Substitutions in a minibinder against a Corynebacterium PTS protein

The target is the putative PTS system IIABC component from Corynebacterium, possibly a single domain of it.

Target sequence: MTIPLSVRSPLSGTVVNLTQVPDPIFAMGTVGAGVAVIPDPGVEVVHITSPVDGLITRIMPHLFVVQPRSDVSLLVHLGVDTARLRGQGFDAKLSENSAVKQGQVVCSYAPKEIGRMGFDPIVMVVAMQHPQQLLEDVMIAGEPCEQGDRLYSL

Starting minibinder: SARKAEAEKAKEVMKEALETGKKPPADDVVVFRDFLYENEEDPEDPNIKELKALYEKLLKIAESN

This is the structural model for those sequences.
């Protein structure tokens, strides 16, 4: 018997399909299955929360990976091409091997500053190497979400 | 630098995937792609051309069943 894992939104915003993200590696499903969230407008600093309870297995200014189970990892990527910013506009609050609870702040970022620098501040929330058709309870694209709302279940 | 160390680690993971045919961890794919984007402004660099060719092969493995 498998207990469903709810993946909760790291931020408030608007849900879009991964296929609409202007980053082919995410849009084509190469990384895995999930959704993206466009941050609410007008917020200077967004405090990004962990989508699940788990272990931070990788963290960089613009992305982190949390592992809730041995066979499941979630990748949260902040913005498109934002590695080019080399940390400008981002502030990691935790380190690798930190245990986290769902809803705990992992990092923060500045979507308006990132946008002003010419980068899309959209956030991708992806179950690594998971088939899109096997996601359950997927939030409808175009709908608003609050931080902590269920985006999908695994 | 830390960026070069991450790129070298990602390159090692990519080479292992090519040798074994085993799908690489998806986060390593993202990090390697990000490294290429950071260096895209110098497309004539032979090292960048080599890495792009490696990445193209990797994507075929990463997207296979």
């Amino acid at each position: 018997m498998t207990i469903p894992l709810s993946v909760r939104s790291p931020l408030s915003g608007t849900v879009v399909n991964l296929t609409q993200v202007p980053d082919p590696i995410f849009a084509m499903g190469t990384v895995g299955a999930g959704v993206a969230v466009i941050p609410d407008p007008g917020v200077e600093v967004v405090h990004i929360t962990s989508p699940v309870d788990g272990l931070i297995t990788r963290i960089m200014p613009h992305l982190f990976v949390v592992q809730p189970r041995s066979d499941v990892s979630l990748l949260v990527h902040l913005g498109v091409d934002t590695a080019r910013l080399r940390g400008q506009g981002f502030d990691a609050k935790l380190s690798e091997n930190s245990a986290v609870k769902q809803g705990q702040v992992v990092c923060s970022y500045a979507p308006k500053e990132i946008g002003r620098m010419g980068f899309d501040p959209i956030v991708m929330v992806v179950a690594m190497q998971h088939p899109q058709q096997l996601l359950e309870d997927v939030m409808i694209a175009g709908e608003p979400c609050e931080q902590g709302d269920r985006l999908y279940s695994l | 630098s830390a960026r070069k160390a991450e790129a070298e680690k990602a390159k090692e993971v990519m080479k292992e995937a090519l040798e074994t045919g085993k799908k690489p961890p998806a986060d390593d794919v993202v990090v390697f792609r990000d490294f290429l984007y950071e260096n895209e402004e110098d497309p004539e660099d032979p090292n960048i051309k080599e890495l792009k060719a490696l990445y193209e092969k990797l994507l075929k493995i990463a997207e296979s069943n």

None of these binders has been made or assayed, so every structure and outcome below is a prediction.

The first design changes the binder's proline 24 to alanine, at a loop position whose backbone hydrogen bonds to the target's Gln129. Predicted binding is reduced, and the starting sequence remains the baseline. Ala24 only grazes Gln129, and a backbone hydrogen bond from binder Tyr37 to target Arg84 also disappears. Proline's rigid ring may help hold this loop in position.

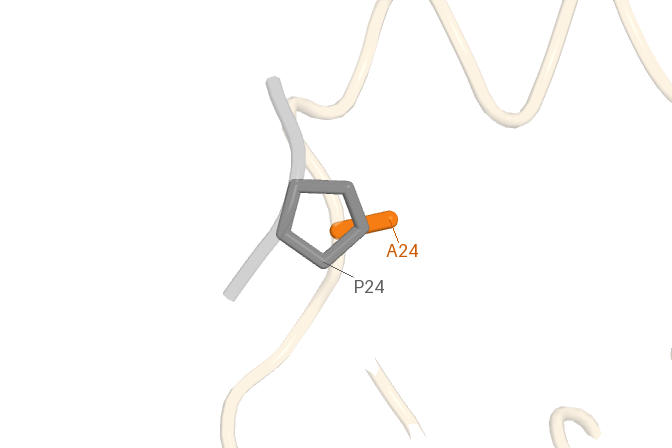
Proline 24 to alanine, with no target residue near enough to draw; close-ups show old side chains in gray, new ones in orange and target residues in blue. Throughout, dashed lines are the polar contacts of just the one model drawn; only those that persist from model to model count as bonds in the text.

Next come aspartate 27 to glutamine, aspartate 28 to arginine and glutamate 38 to alanine, all in the binder's second helix. Both aspartates form salt bridges with target Arg58, Asp27 also lies against Val65 and Met128, and Glu38 contacts Ala83. Predicted affinity decreases sharply, and no reliable binding position emerges. Removing acids and adding a positive charge beside Arg58 is a plausible cause, though the substitutions are not separated.

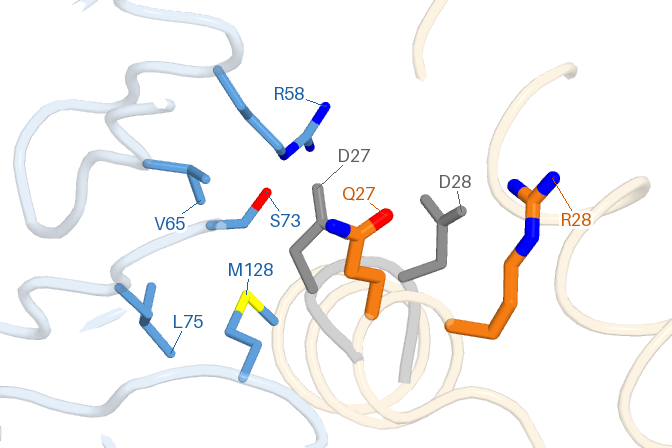
Aspartate 27 to glutamine and aspartate 28 to arginine, with target Arg58, Val65, Leu75 and Met128.

In the third helix, glutamate 63 to lysine replaces a residue that rests on target Thr30 and hydrogen bonds to it. Predicted binding is essentially unchanged, so the baseline stays. Lys63 hardly reaches Thr30, while binder Val30 gains contact with target Ile25. Either the hydrogen bond matters little or the new packing offsets its loss.

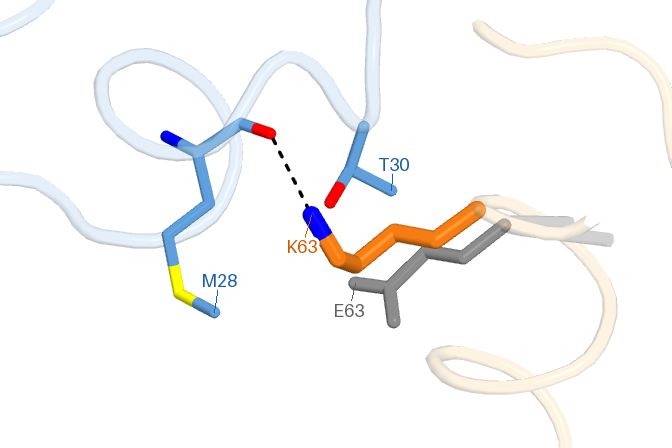
Glutamate 63 to lysine, with target Met28 and Thr30.

Arginine 33 to valine, aspartate 34 to serine and alanine 62 to threonine go in together. On the target, Arg33 pairs with Asp23, Asp34 hydrogen bonds to His62 and contacts Ala83, and Ala62 brushes Thr30. The modelled interaction gets much weaker, leaving no dependable placement. Valine cannot form a salt bridge and serine may be too short for His62, and both favor helices less than the residues they replace.

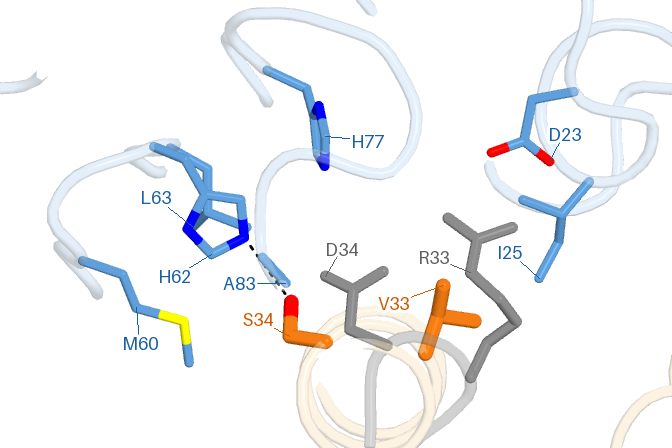
Arginine 33 to valine and aspartate 34 to serine, with target residues including Asp23, Ile25, His62 and Ala83.

Another design combines proline 25 to lysine, valine 30 to histidine and tyrosine 55 to aspartate. Binder Val30 sits against target Val31, whereas Pro25 and Tyr55 only skim the target's Gln129 and Ile25, respectively. This is predicted to impair binding severely, and the complex cannot be modelled with confidence. A larger, polar histidine may suit that hydrophobic spot poorly, but the other substitutions could also disturb the binder's fold.

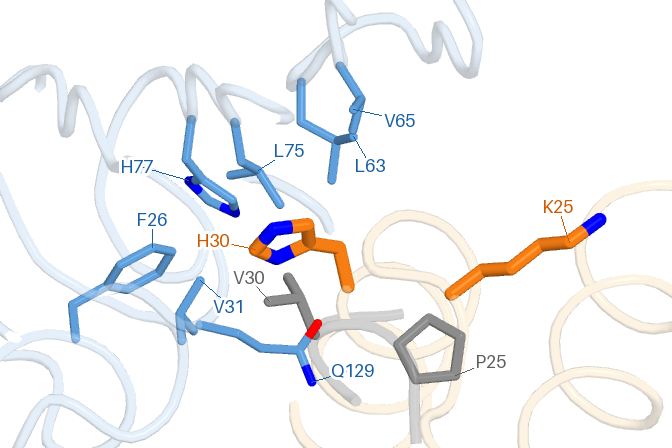
Valine 30 to histidine and proline 25 to lysine, overlaid on the earlier design's pose, with target residues including Val31, Leu75, His77 and Gln129.

Aspartate 27 to glutamate lengthens the acid that contacts the target's Arg58, Val65 and Met128. Predicted binding is greatly improved, and this becomes the baseline. Glu27 itself makes only a glancing contact with Met128, and binder Asp28 and Val31 also lose Arg58. Meanwhile, binder Ala26 gains a backbone hydrogen bond to target Gln129, and binder Val29 and Leu59 meet target Thr30 and Pro24, respectively. The helix may seat better overall, but the contacts do not readily explain so large a gain.

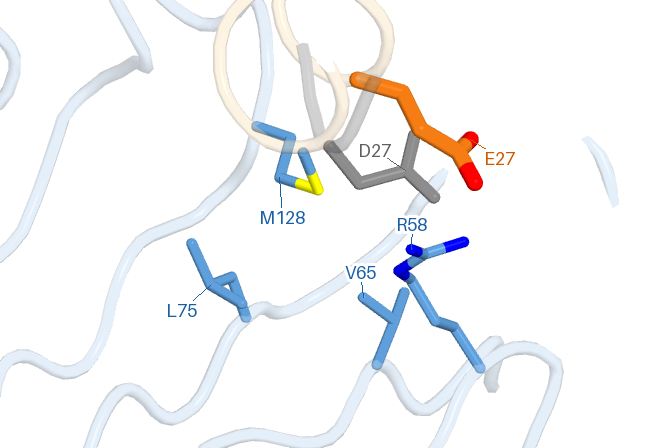
Aspartate 27 to glutamate, with target Arg58, Val65, Leu75 and Met128.

On that background come lysine 23 to proline, leucine 59 to phenylalanine and glutamate 63 to aspartate. The old residues lean on the target's Thr30, Pro24 and Met28, in that order. Predicted affinity falls steeply, with no trustworthy arrangement of the two chains. Proline could distort the loop or phenylalanine could crowd the third helix, but neither is tested alone.

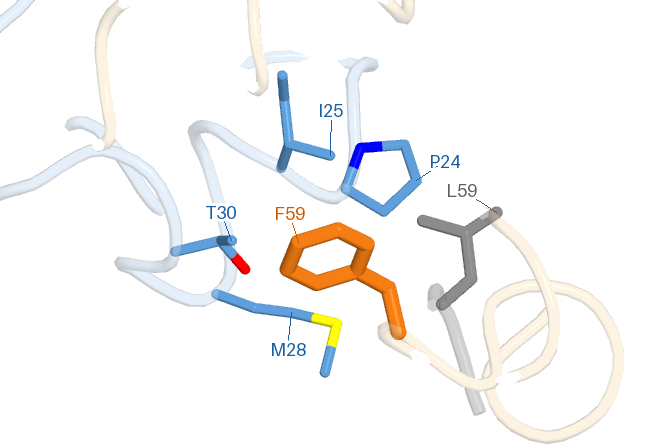
Leucine 59 to phenylalanine, with target Pro24, Ile25, Met28 and Thr30.

The next substitutions are glutamate 6 to serine, arginine 33 to leucine and glutamate 63 to arginine. In the baseline, Glu6 pairs with target Arg58, Arg33 pairs with Asp23 and lies on Ile25, and Glu63 touches Met28. The modelled interaction is about as strong as before, and none is kept. Ser6 has no lasting contact, but Leu33 retains Ile25 and Arg63 retains Met28. Binder Asp34 now pairs with Arg58, and binder Leu58 and Leu59 reach Ile25, which may compensate for the lost salt bridges.

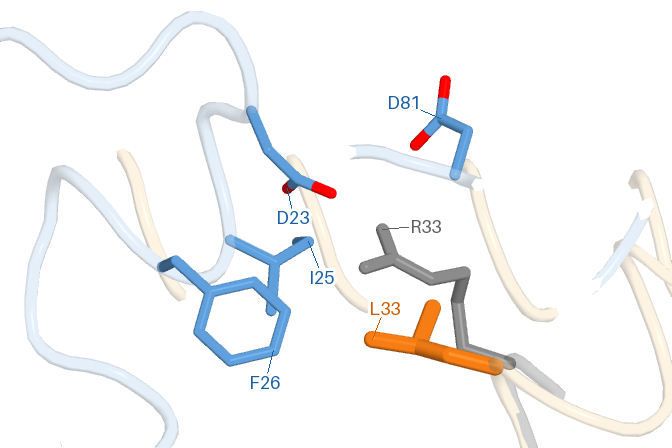
Arginine 33 to leucine, with target Asp23, Ile25, Phe26 and Asp81.

Tyrosine 37 to leucine alters a second-helix residue lying across the target's Asp81, Ala83 and Arg84. Predicted binding holds level, and the baseline keeps its tyrosine. Leu37 still covers Asp81 and Arg84, so the aromatic ring appears dispensable. Elsewhere, binder Glu27 takes over the Arg58 salt bridge from Glu6, and binder Val30 reaches target Leu75.

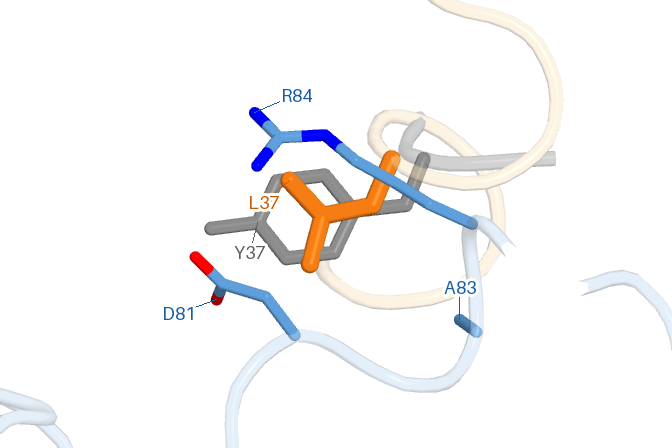
Tyrosine 37 to leucine, with target Asp81, Ala83 and Arg84.

Glutamate 27 to aspartate is then combined with arginine 33 to glutamine and glutamate 40 to glutamine. Glu27 lightly touches target Met128, while Arg33 and the loop residue Glu40 form salt bridges with Asp23 and Arg84, respectively. Predicted binding is greatly reduced, and the binder finds no convincing position. Undoing the earlier gain at position 27 probably contributes, and the neutral glutamines cannot maintain those charge pairs.

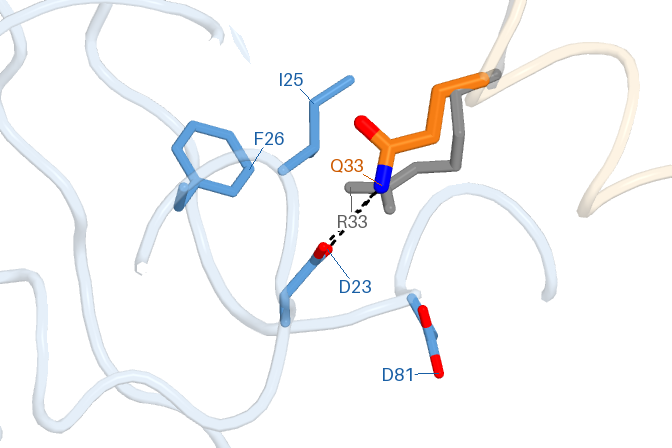
Arginine 33 to glutamine, with target Asp23, Ile25, Phe26 and Asp81.

The following design has alanine 26 to isoleucine, aspartate 34 to asparagine and glutamate 40 to aspartate. Ala26 nestles among the target's Val31, Met128 and Gln129, Asp34 hydrogen bonds to His62, and Glu40 pairs with Arg84. The modelled interaction weakens greatly, and its geometry is uncertain. Branched isoleucine may not fit where alanine does, although losing the charge at 34 or the reach at 40 could matter too.

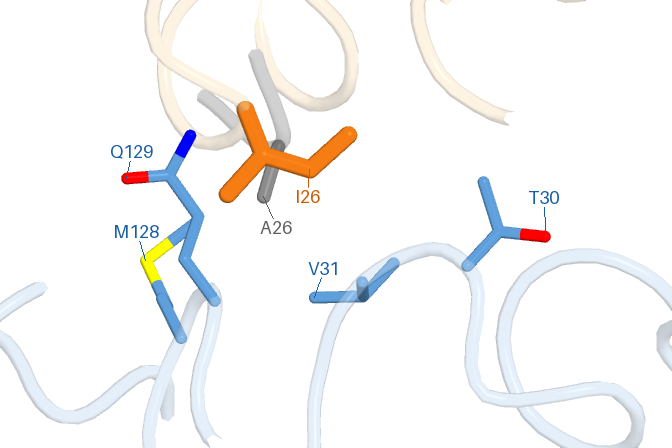
Alanine 26 to isoleucine, with target Thr30, Val31, Met128 and Gln129.

Alanine 26 to tryptophan comes with proline 24 to asparagine and tyrosine 37 to glutamate. Ala26 occupies the same spot, with its backbone bonded to target Gln129, Pro24 grazes Gln129, and Tyr37 spans Asp81, Ala83 and Arg84. Predicted affinity decreases markedly, and the binder shifts on the target. Asn24 contacts Gln129, and Trp26 spreads over Ile25, Thr30, Val31 and Gln129 but loses Met128 and the hydrogen bond. Glu37 lands near the like-charged Asp81. Crowding and repulsion are both likely contributors.

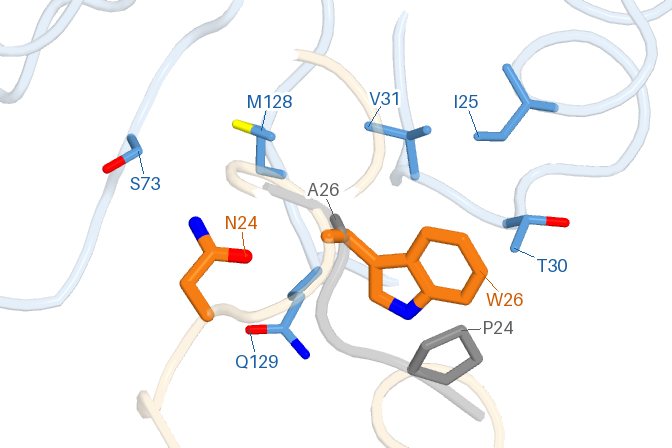
Alanine 26 to tryptophan and proline 24 to asparagine, with target residues including Ile25, Thr30, Val31, Met128 and Gln129.

Glutamate 44 to glycine affects a binder loop residue with no persistent target contact. It is predicted to impair binding substantially. Gly44 also stays clear of the target, and binder Val31 regains Arg58, so the contacts do not account for the drop. Glycine might make the loop too flexible.

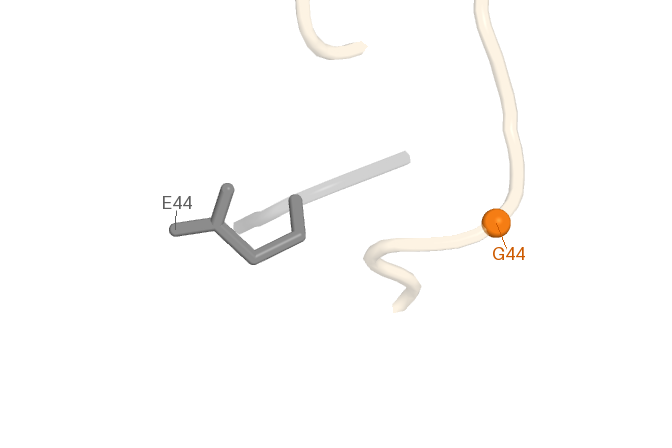
Glutamate 44 to glycine, with the old binder overlaid on the new pose and no target residue near enough to draw.

Tyrosine 37 to leucine returns, alongside proline 25 to aspartate and glutamate 63 to glutamine. Tyr37 covers the target's Asp81, Ala83 and Arg84, Pro25 skims Gln129, and Glu63 rests on Met28. Predicted affinity increases, and all three enter the baseline. Leu37 keeps the tyrosine's partners, Asp25 remains peripheral, and Gln63 contacts and hydrogen bonds to target Thr30. Binder Glu27 pairs with Arg58, and binder Val30 meets Leu75. Those last changes also accompanied Leu37 alone, without benefit, so the gain probably needs Asp25, Gln63 or the combination.

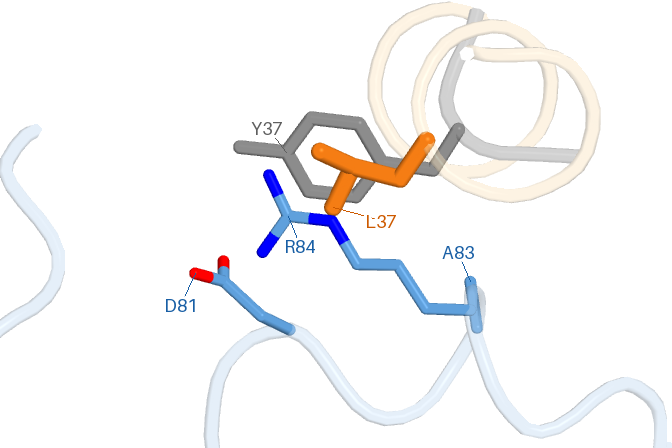
Tyrosine 37 to leucine, with target Asp81, Ala83 and Arg84.

Next are alanine 26 to histidine, valine 31 to tryptophan and glutamine 63 to histidine. Ala26 fits against the target's Val31, Met128 and Gln129, the binder's own Val31 touches Arg58, and Gln63 bonds to Thr30. Predicted binding is much reduced, with no credible docking. Bulky rings at 26 and 31 may keep the second helix from lying close to the target.

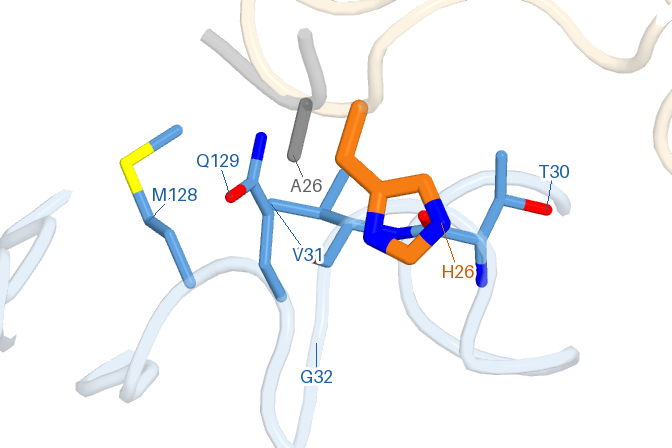
Alanine 26 to histidine, with target Thr30, Val31, Gly32, Met128 and Gln129.

Glutamate 27 to leucine is joined by glutamate 38 to proline and leucine 59 to lysine. Glu27 contacts target Arg58 and Met128, Glu38 touches Ala83 and bonds through its backbone to Arg86, and Leu59 brushes Ile25 and Thr30. The modelled interaction becomes far weaker. Leu27 lies on Val65 and Met128 but gives up the Arg58 salt bridge, and Lys59 loses touch with the target. Pro38 preserves the old contacts, yet may strain the helix, and neighboring binder Glu41 no longer pairs with Arg86.

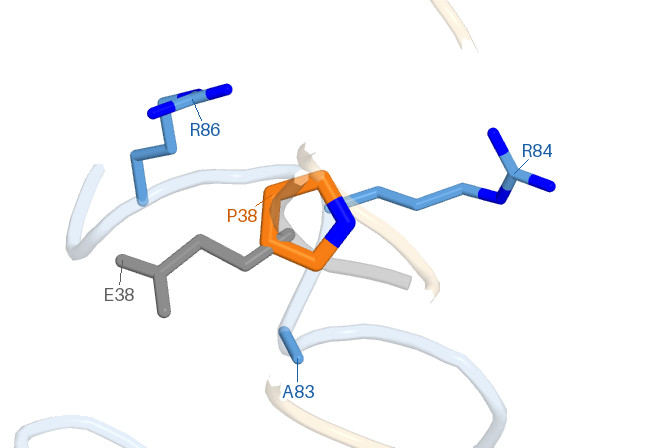
Glutamate 38 to proline, with target Ala83, Arg84 and Arg86.

Arginine 3 to lysine and leucine 18 to isoleucine, in the first helix, accompany aspartate 45 to glutamate in a loop. Arg3 sits near the like-charged target Arg86, and the others have no regular target contact. Predicted binding is improved, making this the baseline. None of the new residues consistently touches the target, and binder Glu41 loses its Arg86 salt bridge. Relief of repulsion at position 3 may help, though lysine is also positive and the credit cannot be assigned.

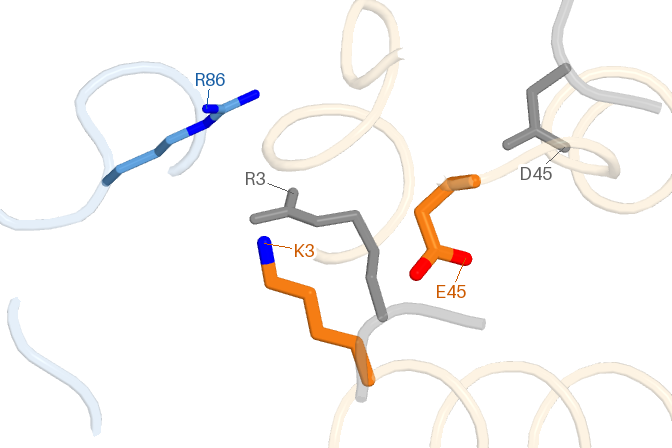
Arginine 3 to lysine and aspartate 45 to glutamate, with target Arg86.

Asparagine 47 to glutamate changes a loop residue that does not steadily engage the target. Predicted affinity stays about the same, and the substitution is not retained. Glu47 likewise makes no sustained contact, consistent with a tolerant position, though binder Asp34 loses its packing against target His62.

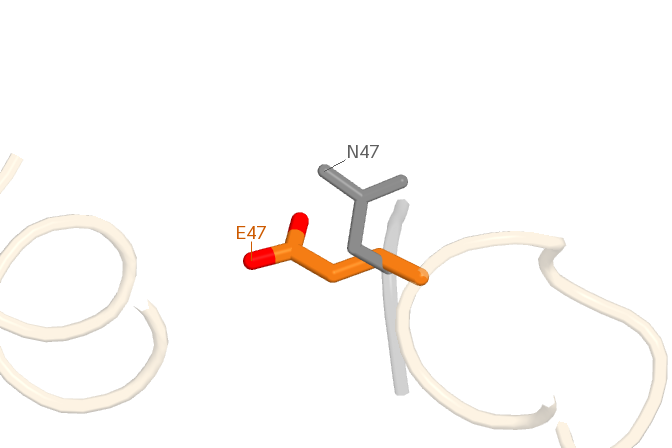
Asparagine 47 to glutamate, with no target residue near enough to draw.

Alanine 26 to methionine is combined with glutamate 27 to aspartate and leucine 37 to tyrosine. On the target, Ala26 contacts Val31, Met128 and Gln129, Glu27 pairs with Arg58, and Leu37 covers Asp81 and Arg84. The set is predicted to impair binding strongly. Met26 adds Thr30 but loses the backbone bond to Gln129, Asp27 keeps Arg58, and Tyr37 contacts only Arg84. Binder Val29 and Val30 lose their hydrophobic partners, suggesting that methionine's bulk, the return to aspartate or both unseat the helix.

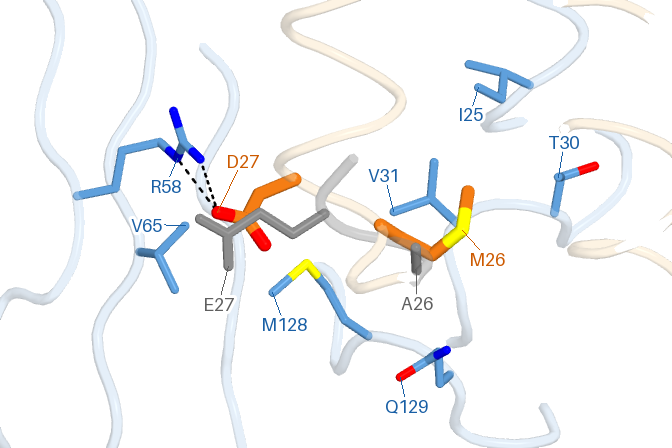
Alanine 26 to methionine and glutamate 27 to aspartate, with target residues including Thr30, Val31, Arg58, Met128 and Gln129.

The best design overall carries Lys3, Ile18, Asp25, Glu27, Leu37, Glu45 and Gln63. Its interface is modelled with confidence, and its predicted binding is far stronger than that of the starting minibinder.

Final sequence: SAKKAEAEKAKEVMKEAIETGKKPDAEDVVVFRDFLLENEEDPEEPNIKELKALYEKLLKIAQSN

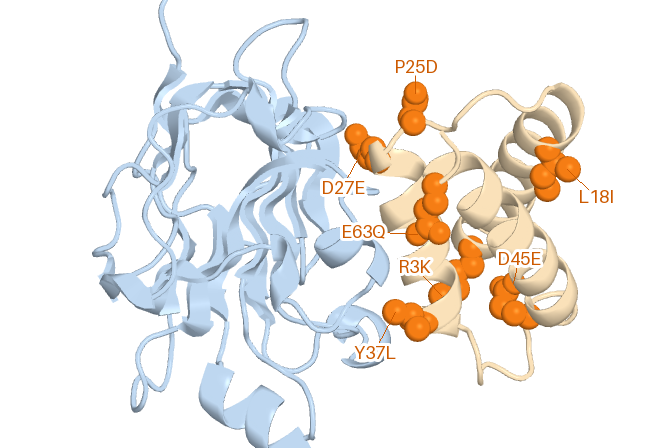
The final complex, with the target in pale blue, the binder in pale orange and side chains that differ from the start as orange spheres.

For this target, the predictions favor a closely seated second helix. Binder position 26 appears to need a small residue against target Val31, Met128 and Gln129. Every larger replacement fared much worse, though always alongside other substitutions. Glutamate over aspartate at 27, near target Arg58, is the best-supported improvement. Binder valines 29, 30 and 31 supply compact packing against the target's Ile25, its Val31 and Leu75, and its Arg58, respectively.

Further along, the favored binder has Asp34 hydrogen bonding to target His62 and His77, leucine or tyrosine at 37 over Asp81 and Arg84, Glu38 against Ala83 and Arg86, and Glu40 pairing with Arg84. Position 33 should reach target Ile25, while its salt bridge to Asp23 seems replaceable. Glutamine at 63 bonds to target Thr30, but that position tolerates either charge.

The predictions argue for keeping binder Pro24 and avoiding glycine at 44. More tentatively, since the evidence comes from combined substitutions, they disfavor bulk at 26, 30 and 31, positive charge near target Arg58, an acid at 37 beside target Asp81, and proline within the second helix.